# Editing a nanobody against a T9SS sorting domain protein

The target is a T9SS type A sorting domain-containing protein from an Aerophobetes bacterium.

Target sequence: MRADLKVGLPAVAPALESLIVYPNPFKAAAGHSYITFEALTKEVTIRIFTLSGELVRKVELPFQYSWNWDLKNEQGEDVARGIYLYLVTNEAGEMRRGKIAVL

Starting nanobody, numbered sequentially along the chain: QVQLQESGGGLVQAGGSLRLSCAAAGRTVSDFTMGWFRQAPGKEREFVGTMLQNGGGTYYADSVKGRFIISRDNAKNTVYLQMNSLKPEDTAVYYCAAESDDYTVEEFYQYWGQGTQVTVSS

Predicted complex (target, then binder):
Amino acid sequence: MRADLKVGLPAVAPALESLIVYPNPFKAAAGHSYITFEALTKEVTIRIFTLSGELVRKVELPFQYSWNWDLKNEQGEDVARGIYLYLVTNEAGEMRRGKIAVL
Amino acid sequence: QVQLQESGGGLVQAGGSLRLSCAAAGRTVSDFTMGWFRQAPGKEREFVGTMLQNGGGTYYADSVKGRFIISRDNAKNTVYLQMNSLKPEDTAVYYCAAESDDYTVEEFYQYWGQGTQVTVSS
Repeated sequence: MRADLKVGLPAVAPALESLIVYPNPFKAAAGHSYITFEALTKEVTIRIFTLSGELVRKVELPFQYSWNWDLKNEQGEDVARGIYLYLVTNEAGEMRRGKIAVL
Repeated sequence: QVQLQESGGGLVQAGGSLRLSCAAAGRTVSDFTMGWFRQAPGKEREFVGTMLQNGGGTYYADSVKGRFIISRDNAKNTVYLQMNSLKPEDTAVYYCAAESDDYTVEEFYQYWGQGTQVTVSS
């Protein structure tokens, strides 16, 4: 059988330790259109907060390798310039945290 | 479970300084983002500043930037808010808060102290 070998490259990462979030800082003036969260595992939740802890955006991603944030809040409005906090978690109990600068 | 206890509030004249402390039990403060908030009578609670976990920096509301400084003493598991050049509009109950450790909750700051009153007289 020739199977293929279409390899088993995983459609998602095996663990969140390889998560990268870019570009950071985000610069609309440099032509950036979105911030990419890449190397996601299955069953991820991404939450983005202001520094005051208000939820800006939440997405649940059952099975995809990356997600692009279009810099909009839950109401579809562009977020203000500033520092934002992200929390990426999955059903396996892993978690990664960081900050994003929006210029 | 985290317990937070603020202290150091009091009455101070405008232009003066005061240092608030937030002592934590149950978690190491350097591992979590810690925030300072305040609430004046009749107003909603407002963000003052935050110290991000693991050396991620400090950030402040525009109204206090340049006057307030957040720091940490790991040996005492305590976060401080140094408040300089105080104004009457800084009068409020000040609260410290700690980042959630329950990922099913939608709030970033889950744990809160009981608050300490700061009163700035002219």

All structures and binding changes here are computed predictions, and none has been confirmed by measurement.

1. Binding under four edits, asparagine 54 to serine, glycine 56 to tyrosine, glutamate 99 to tryptophan and tyrosine 103 to aspartate, is predicted to be badly impaired. In the template (the best design so far, here the starting nanobody), Glu99 forms a salt bridge with the target's Arg97, and Tyr103 lies against the target's Leu87, Thr89 and Met95. Removing that charge pair and putting an acid on a mostly greasy patch could both hurt, but the variant has no reliable docked structure to check.

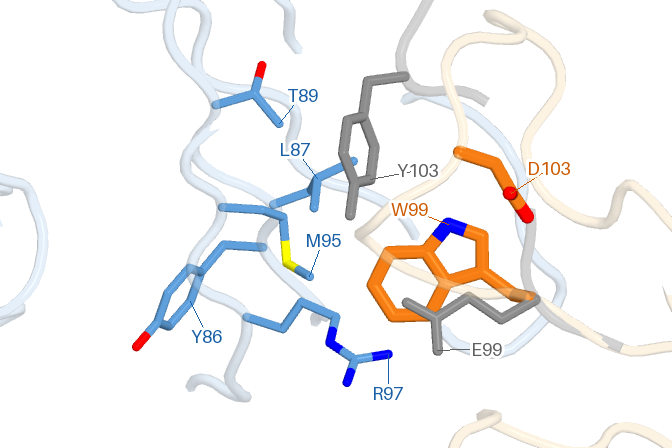
Tyrosine 103 to aspartate and glutamate 99 to tryptophan, overlaid on the template's pose near the target's Leu87, Met95 and Arg97, with old side chains gray, new ones orange and target residues blue. Dashes in these pictures mark polar contacts in a single prediction; only those that persist from model to model count as bonds in the text.

2. With glutamine 53 to arginine, glycine 56 to arginine, glutamate 99 to aspartate and tyrosine 103 to phenylalanine, the binder's predicted hold loosens sharply. The template's Gln53 touches the target's Arg97, and its Gly56 backbone hydrogen-bonds to the target's Lys99. Both new arginines would therefore face positive charges, a plausible reason why no clear binding mode emerges.

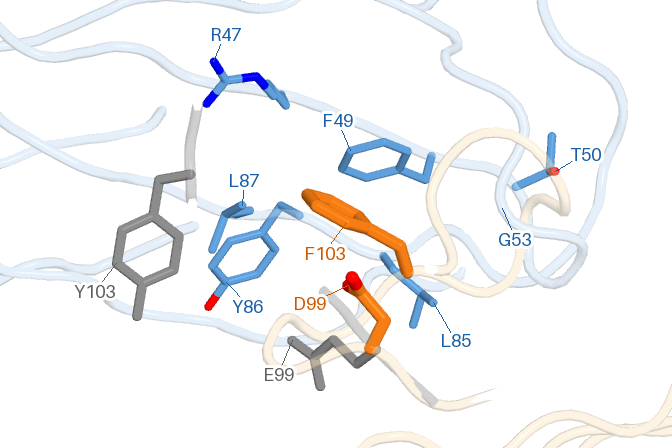
Tyrosine 103 to phenylalanine and glutamate 99 to aspartate, overlaid on the template's pose, with the target's Arg47, Phe49 and Leu87.

3. Introduced together, asparagine 54 to glutamine, tyrosine 103 to phenylalanine, threonine 104 to aspartate and tyrosine 109 to histidine are a major predicted setback. The variant cannot be placed with confidence. Positions 54 and 104 have little contact to lose, whereas the template's Tyr109 hydrogen-bonds to the backbone of the target's Leu51. A shorter histidine may not reach, though no edit is isolated here.

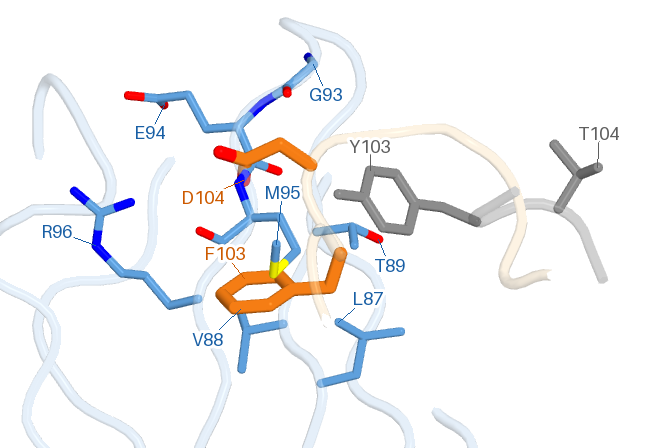
Tyrosine 103 to phenylalanine and threonine 104 to aspartate, overlaid on the template's pose, with the target's Leu87, Thr89 and Met95.

4. Next is the leucine 52 to tyrosine variant, whose predicted binding is far weaker than the template's. The new ring touches the target's Leu85 and Lys99, just as this CDR2 leucine does, but the binder shifts on the target. The likely explanation is that the space fits a leucine and takes a larger ring only by disturbing the interface.

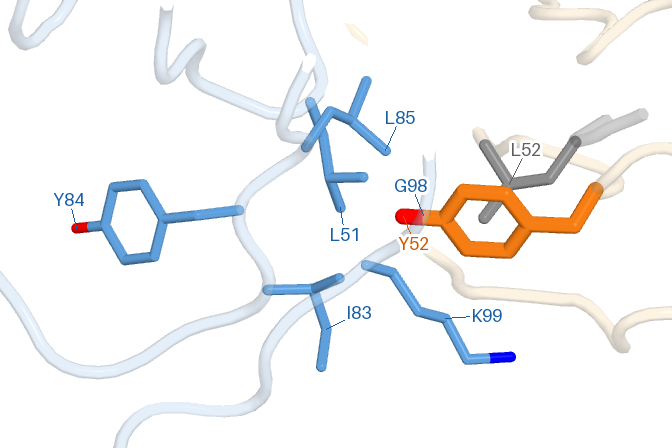
Leucine 52 to tyrosine, with the target's Ile83, Leu85 and Lys99.

5. According to the prediction, tyrosine 59 to phenylalanine makes the binder much worse at holding the target. Tyr59 rests against the target's Leu51 and Ile83 and hydrogen-bonds to its Lys99. Phenylalanine lacks only the hydroxyl, yet the docking becomes uncertain, which suggests that the lysine needs a polar partner here.

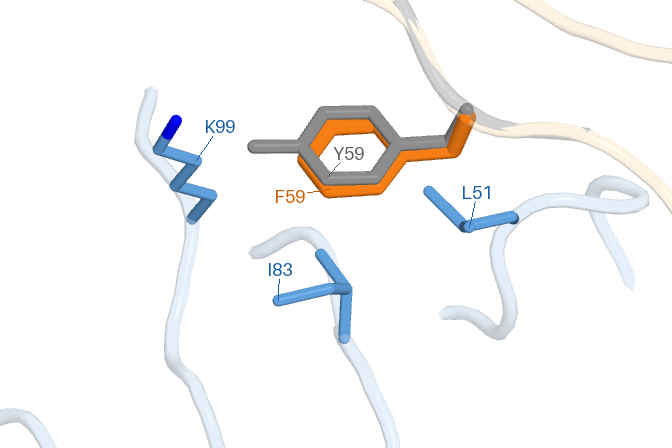
Tyrosine 59 to phenylalanine, overlaid on the template's pose, with the target's Leu51, Ile83 and Lys99.

6. As for leucine 52 to arginine, the binder is expected to bind far worse. No dependable complex forms in the model. The edit would put a long, positive side chain against the target's hydrophobic Leu85 and positive Lys99, probably suiting neither.

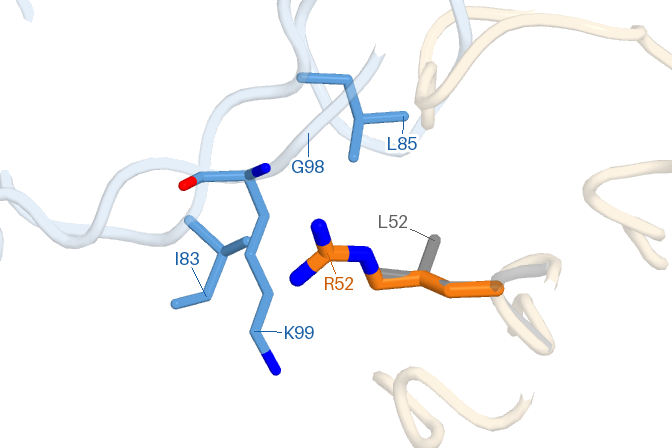
Leucine 52 to arginine, overlaid on the template's pose, with the target's Leu85 and Lys99.

7. Under glycine 56 to glutamate, tyrosine 59 to tryptophan, glutamate 106 to tyrosine and phenylalanine 108 to methionine, modelled binding is severely impaired. Met108 keeps the old contacts with the target's Phe49, Gly53 and Leu85, and Trp59 still covers its Leu51 and Ile83. However, position 106 trades salt bridges with the target's Arg47 and Lys58 for a glancing touch on Phe49, and positions 56 and 59 lose their hydrogen bonds to the target's Lys99. The binder's Tyr103 also loses its backbone bond to Arg47. Together, these polar losses probably explain much of the drop.

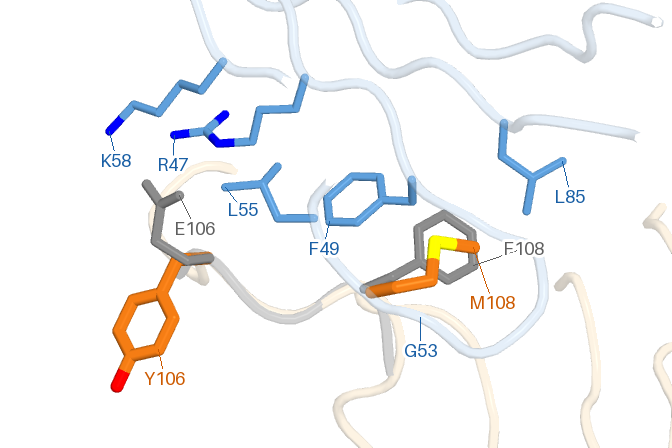
Phenylalanine 108 to methionine and glutamate 106 to tyrosine, with the target's Arg47, Phe49, Lys58 and Leu85.

8. Provided glutamine 53 to arginine, tyrosine 103 to phenylalanine, glutamate 106 to alanine and tyrosine 109 to phenylalanine are present, the hold is predicted to loosen greatly. The variant finds no convincing position. Alanine cannot pair with the target's Arg47 and Lys58, and Phe109 has no hydroxyl to offer the target's Leu51 backbone, so several causes are possible.

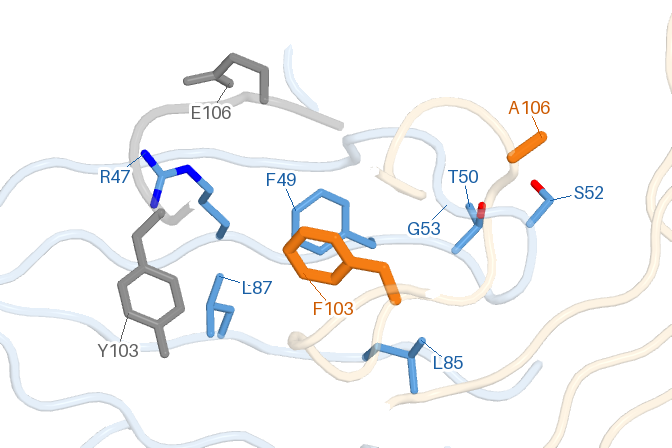
Tyrosine 103 to phenylalanine and glutamate 106 to alanine, overlaid on the template's pose, with the target's Arg47, Phe49 and Leu87.

9. Introduced into CDR1, phenylalanine 32 to leucine is a neutral change for predicted binding. Phe32 only grazes the target's Arg97, and leucine makes no lasting contact, so there seems to be little at stake. The template keeps its phenylalanine.

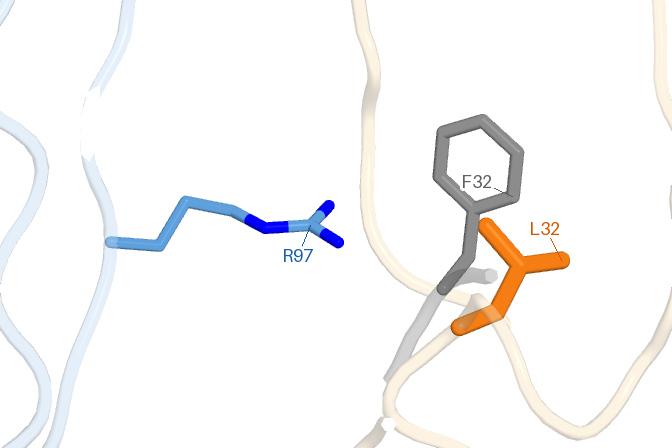
Phenylalanine 32 to leucine, with the target's Arg97.

10. For the tyrosine 103 to lysine variant, computed binding is weaker than the template's. The lysine still touches the target's Thr89 and Met95, and it gains a hydrogen bond to the backbone of Gly93. It gives up the contact with the target's Leu87 and the backbone bond to Arg47, which apparently matter more than the new bond.

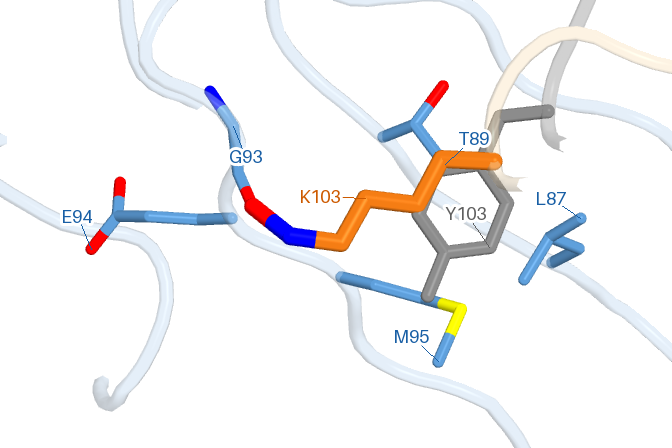
Tyrosine 103 to lysine, with the target's Leu87, Thr89, Gly93 and Met95.

11. The prediction is that phenylalanine 32 to valine makes the binder no better or worse at holding the target. Valine brushes the target's Arg97 much as the ring does, again suggesting a peripheral position. The edit is not carried forward.

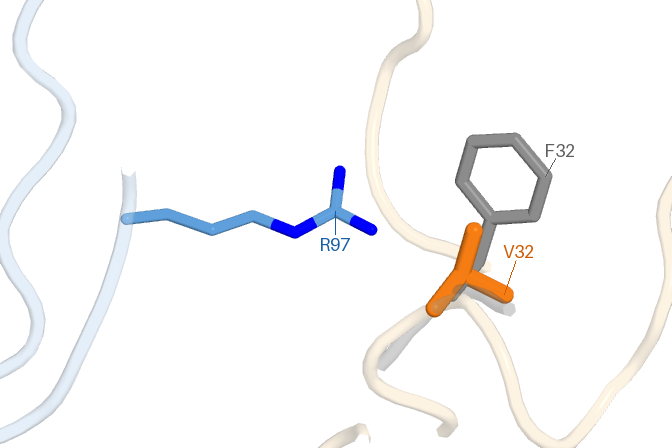
Phenylalanine 32 to valine, with the target's Arg97.

12. With tyrosine 59 to asparagine, tyrosine 103 to glycine, glutamate 106 to aspartate and tyrosine 109 to leucine, the binder ends up binding far worse in the model. Its placement is unreliable. These edits strip away the rings that cover the target's Leu51 and Ile83, its Leu87 and Met95, and its Ser52 and Gly53. That may be too much lost surface, and it leaves the effect of Asp106 unknown.

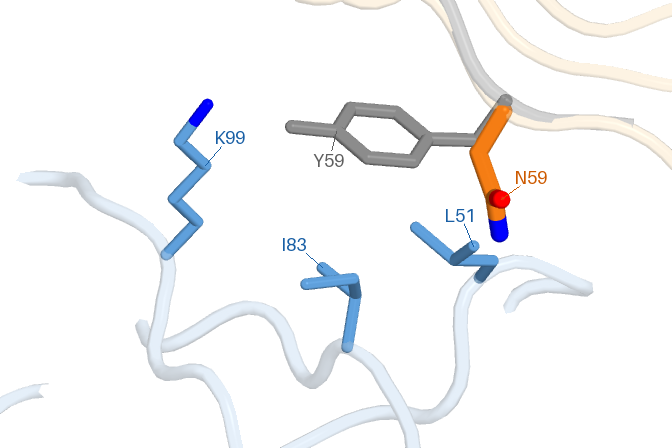
Tyrosine 59 to asparagine, overlaid on the template's pose, with the target's Leu51, Ile83 and Lys99.

13. Binding under glutamate 107 to leucine is predicted to be heavily impaired. The docked arrangement becomes uncertain, although Glu107 makes only marginal contact with the target's Phe49. The contacts do not explain this result, and an effect on the shape of CDR3 is only a guess.

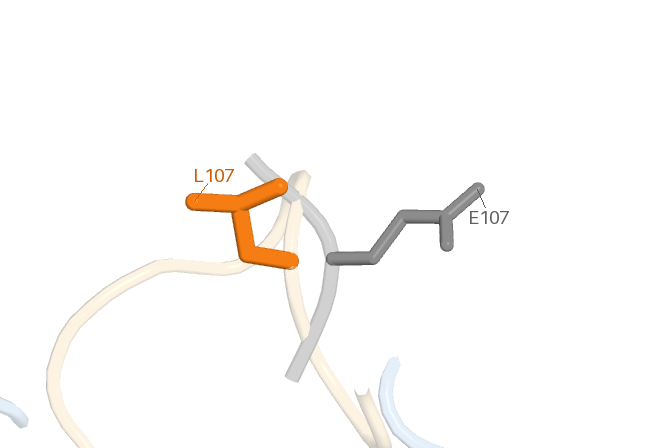
Glutamate 107 to leucine, overlaid on the template's pose, with no target residue near enough to draw.

14. Given phenylalanine 32 to tyrosine, tyrosine 59 to phenylalanine, tyrosine 103 to phenylalanine and tyrosine 109 to arginine, the expected hold loosens drastically. No trustworthy pose remains. The edit at 59, which removes a hydrogen bond to the target's Lys99, is enough for such a result in variant 5, so this one says little about the other three.

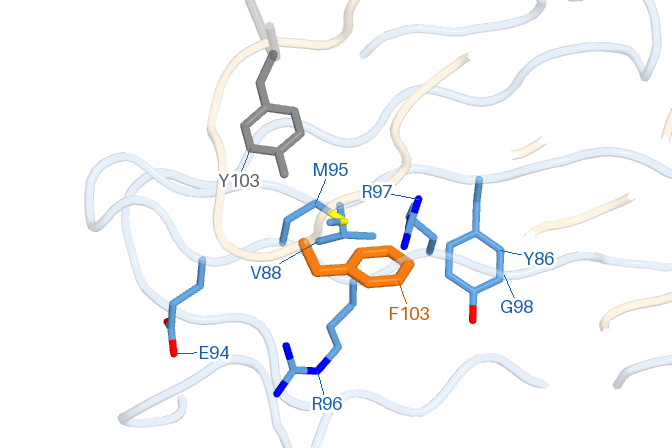
Tyrosine 103 to phenylalanine, overlaid on the template's pose, with the target's Met95, Arg96 and Arg97.

15. On its own, tyrosine 109 to methionine is a large setback for predicted binding. Tyr109 lies over Ser52 and Gly53 in a target loop and hydrogen-bonds to the neighboring Leu51 backbone. Methionine supplies neither a flat ring nor a hydroxyl, which may be why the model cannot settle on a complex.

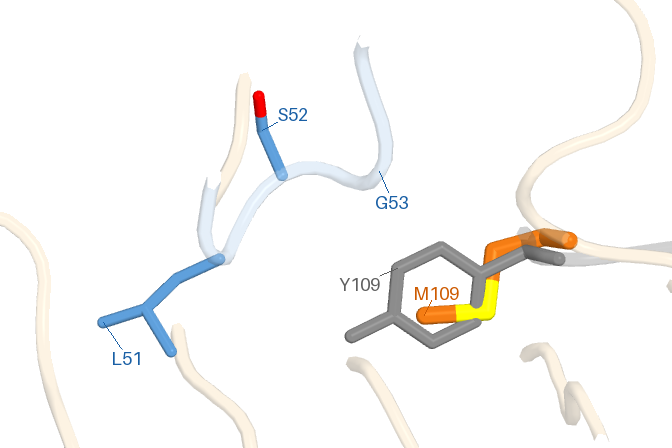
Tyrosine 109 to methionine, overlaid on the template's pose, with the target's Leu51, Ser52 and Gly53.

16. The variant with glycine 56 to phenylalanine, tyrosine 59 to glutamate, tyrosine 103 to histidine and glutamate 106 to aspartate has stronger predicted binding than the template. Phe56 retains the backbone bond to the target's Lys99. Glu59 turns the old hydrogen bond with that lysine into a salt bridge while still touching Leu51 and Ile83. His103 leaves the target's Thr89 but keeps Leu87, Met95 and the backbone bond to Arg47. Asp106 preserves the salt bridges to the target's Arg47 and Lys58 and adds contact with Leu55. Elsewhere, the binder's Thr104 and Val105 gain backbone bonds to Arg47 and its Phe108 reaches Leu87, while its Thr50 loses touch with Leu51. Better charge pairing and a snugger CDR3 may explain the gain, but no single edit can take the credit. All four enter the template.

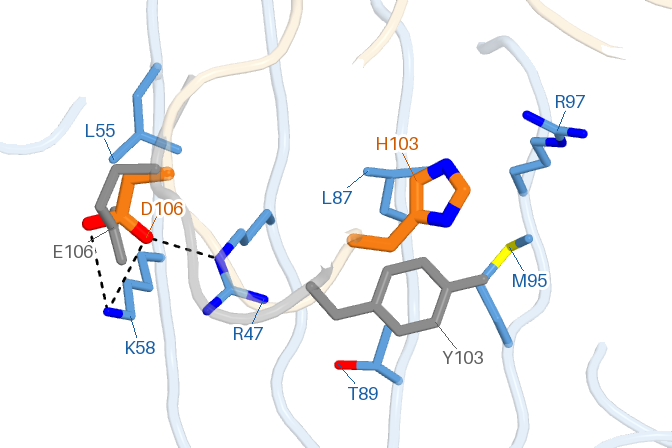
Tyrosine 103 to histidine and glutamate 106 to aspartate, with the target's Arg47, Leu55, Lys58, Leu87 and Met95.

17. According to the model, glutamine 53 to tryptophan makes the binder better at holding the target. Glutamine touches only the target's Arg97, whereas the broad indole ring spans Leu85, Arg97 and Gly98. The binder's Phe56 also settles against the target's Lys99. An aromatic face suits both a leucine and an arginine, so the extra coverage probably accounts for the gain. Trp53 joins the template.

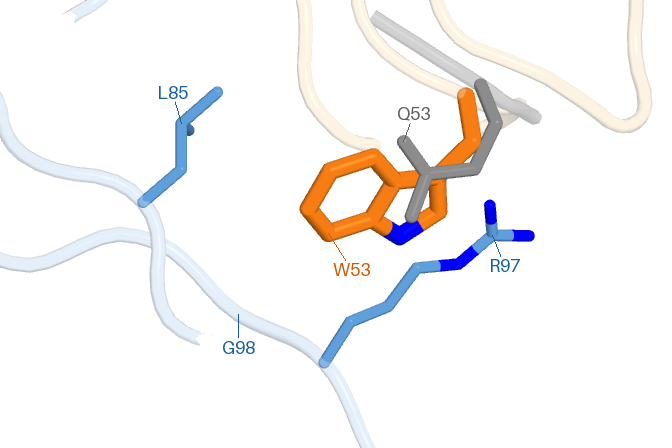
Glutamine 53 to tryptophan, with the target's Leu85, Arg97 and Gly98.

18. As for tryptophan 53 to arginine, the binder is predicted to bind worse. The arginine touches the target's Arg97 and hydrogen-bonds to its backbone, but brings like charges close together and abandons the target's Leu85 and Gly98. The binder's Phe56 picks up Gly98, while its Phe108 loses Leu87. Repulsion and reduced hydrophobic contact seem to outweigh the new bond, and Trp53 stays.

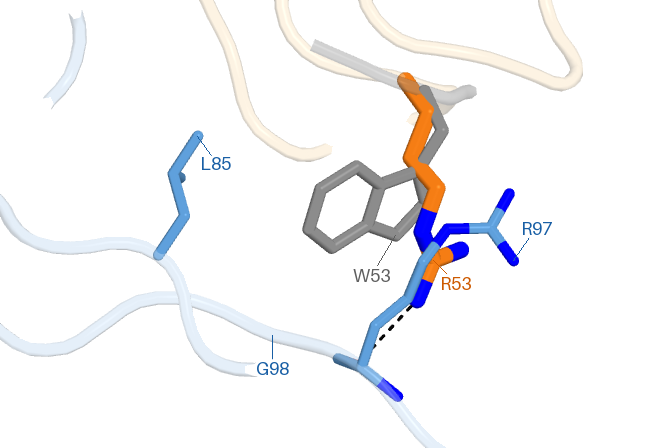
Tryptophan 53 to arginine, with the target's Leu85, Arg97 and Gly98.

19. Predicted binding under tyrosine 109 to glycine is greatly impaired. Glycine leaves no side chain to cover the target's Ser52 and Gly53 or bond to its Leu51 backbone, and the binder's position becomes doubtful. As with methionine, the result suggests that this loop depends on the tyrosine, even in the improved template.

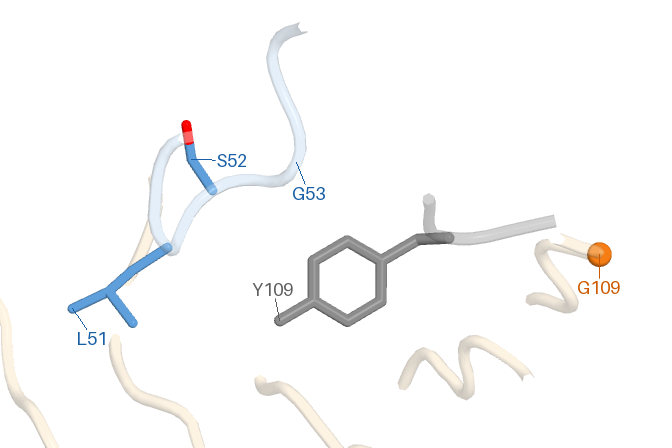
Tyrosine 109 to glycine, overlaid on the template's pose, with the target's Leu51, Ser52 and Gly53.

The best design overall is variant 17, which carries Trp53, Phe56, Glu59, His103 and Asp106. Its interface is confidently modelled, and its predicted binding is far better than the starting nanobody's.

Final sequence: QVQLQESGGGLVQAGGSLRLSCAAAGRTVSDFTMGWFRQAPGKEREFVGTMLWNGFGTEYADSVKGRFIISRDNAKNTVYLQMNSLKPEDTAVYYCAAESDDHTVDEFYQYWGQGTQVTVSS

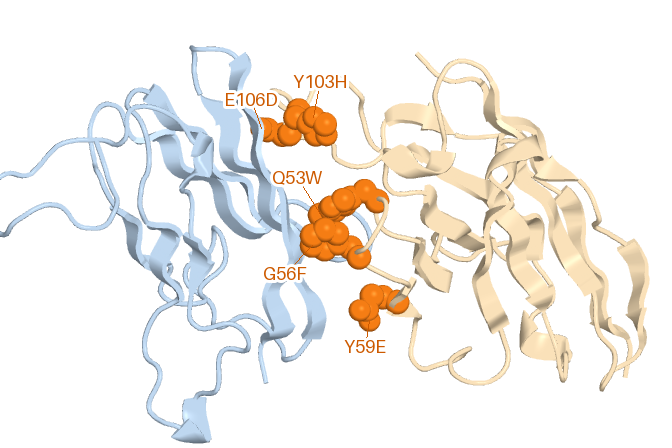
The whole final complex, with the target pale blue, the binder pale orange and the side chains that differ from the start as orange spheres.

The predictions favor a binder that covers this target's hydrophobic strands and answers the positive charges around them. That means acids at binder positions 59, 99 and 106, facing the target's Lys99, Arg97, and Arg47 with Lys58, respectively, although those choices are tested only in combinations. Backbone hydrogen bonds reinforce them, from binder residue 31 to Arg97, 56 to Lys99, and 103 through 105 to Arg47.

For the hydrophobic surface, the models favor a compact leucine at binder position 52 against the target's Leu85, and a large aromatic at 53 across Leu85, Arg97 and Gly98. A ring at 103 covers the target's Leu87 and Met95, and the binder's Phe108 spans Phe49, Gly53, Leu85 and Leu87. The target's loop from Leu51 to Gly53 appears to need tyrosine at 109, with the framework's Phe37 and Phe47 alongside.

The changes to avoid, by these predictions, are positive side chains at binder positions 52, 53 and 103, extra bulk at 52, a side chain at 59 that cannot bond to the target's Lys99, and loss of Tyr109. Position 32 tolerates smaller hydrophobic residues, but Glu107 is best kept, since its slight contact does not make it safe to replace.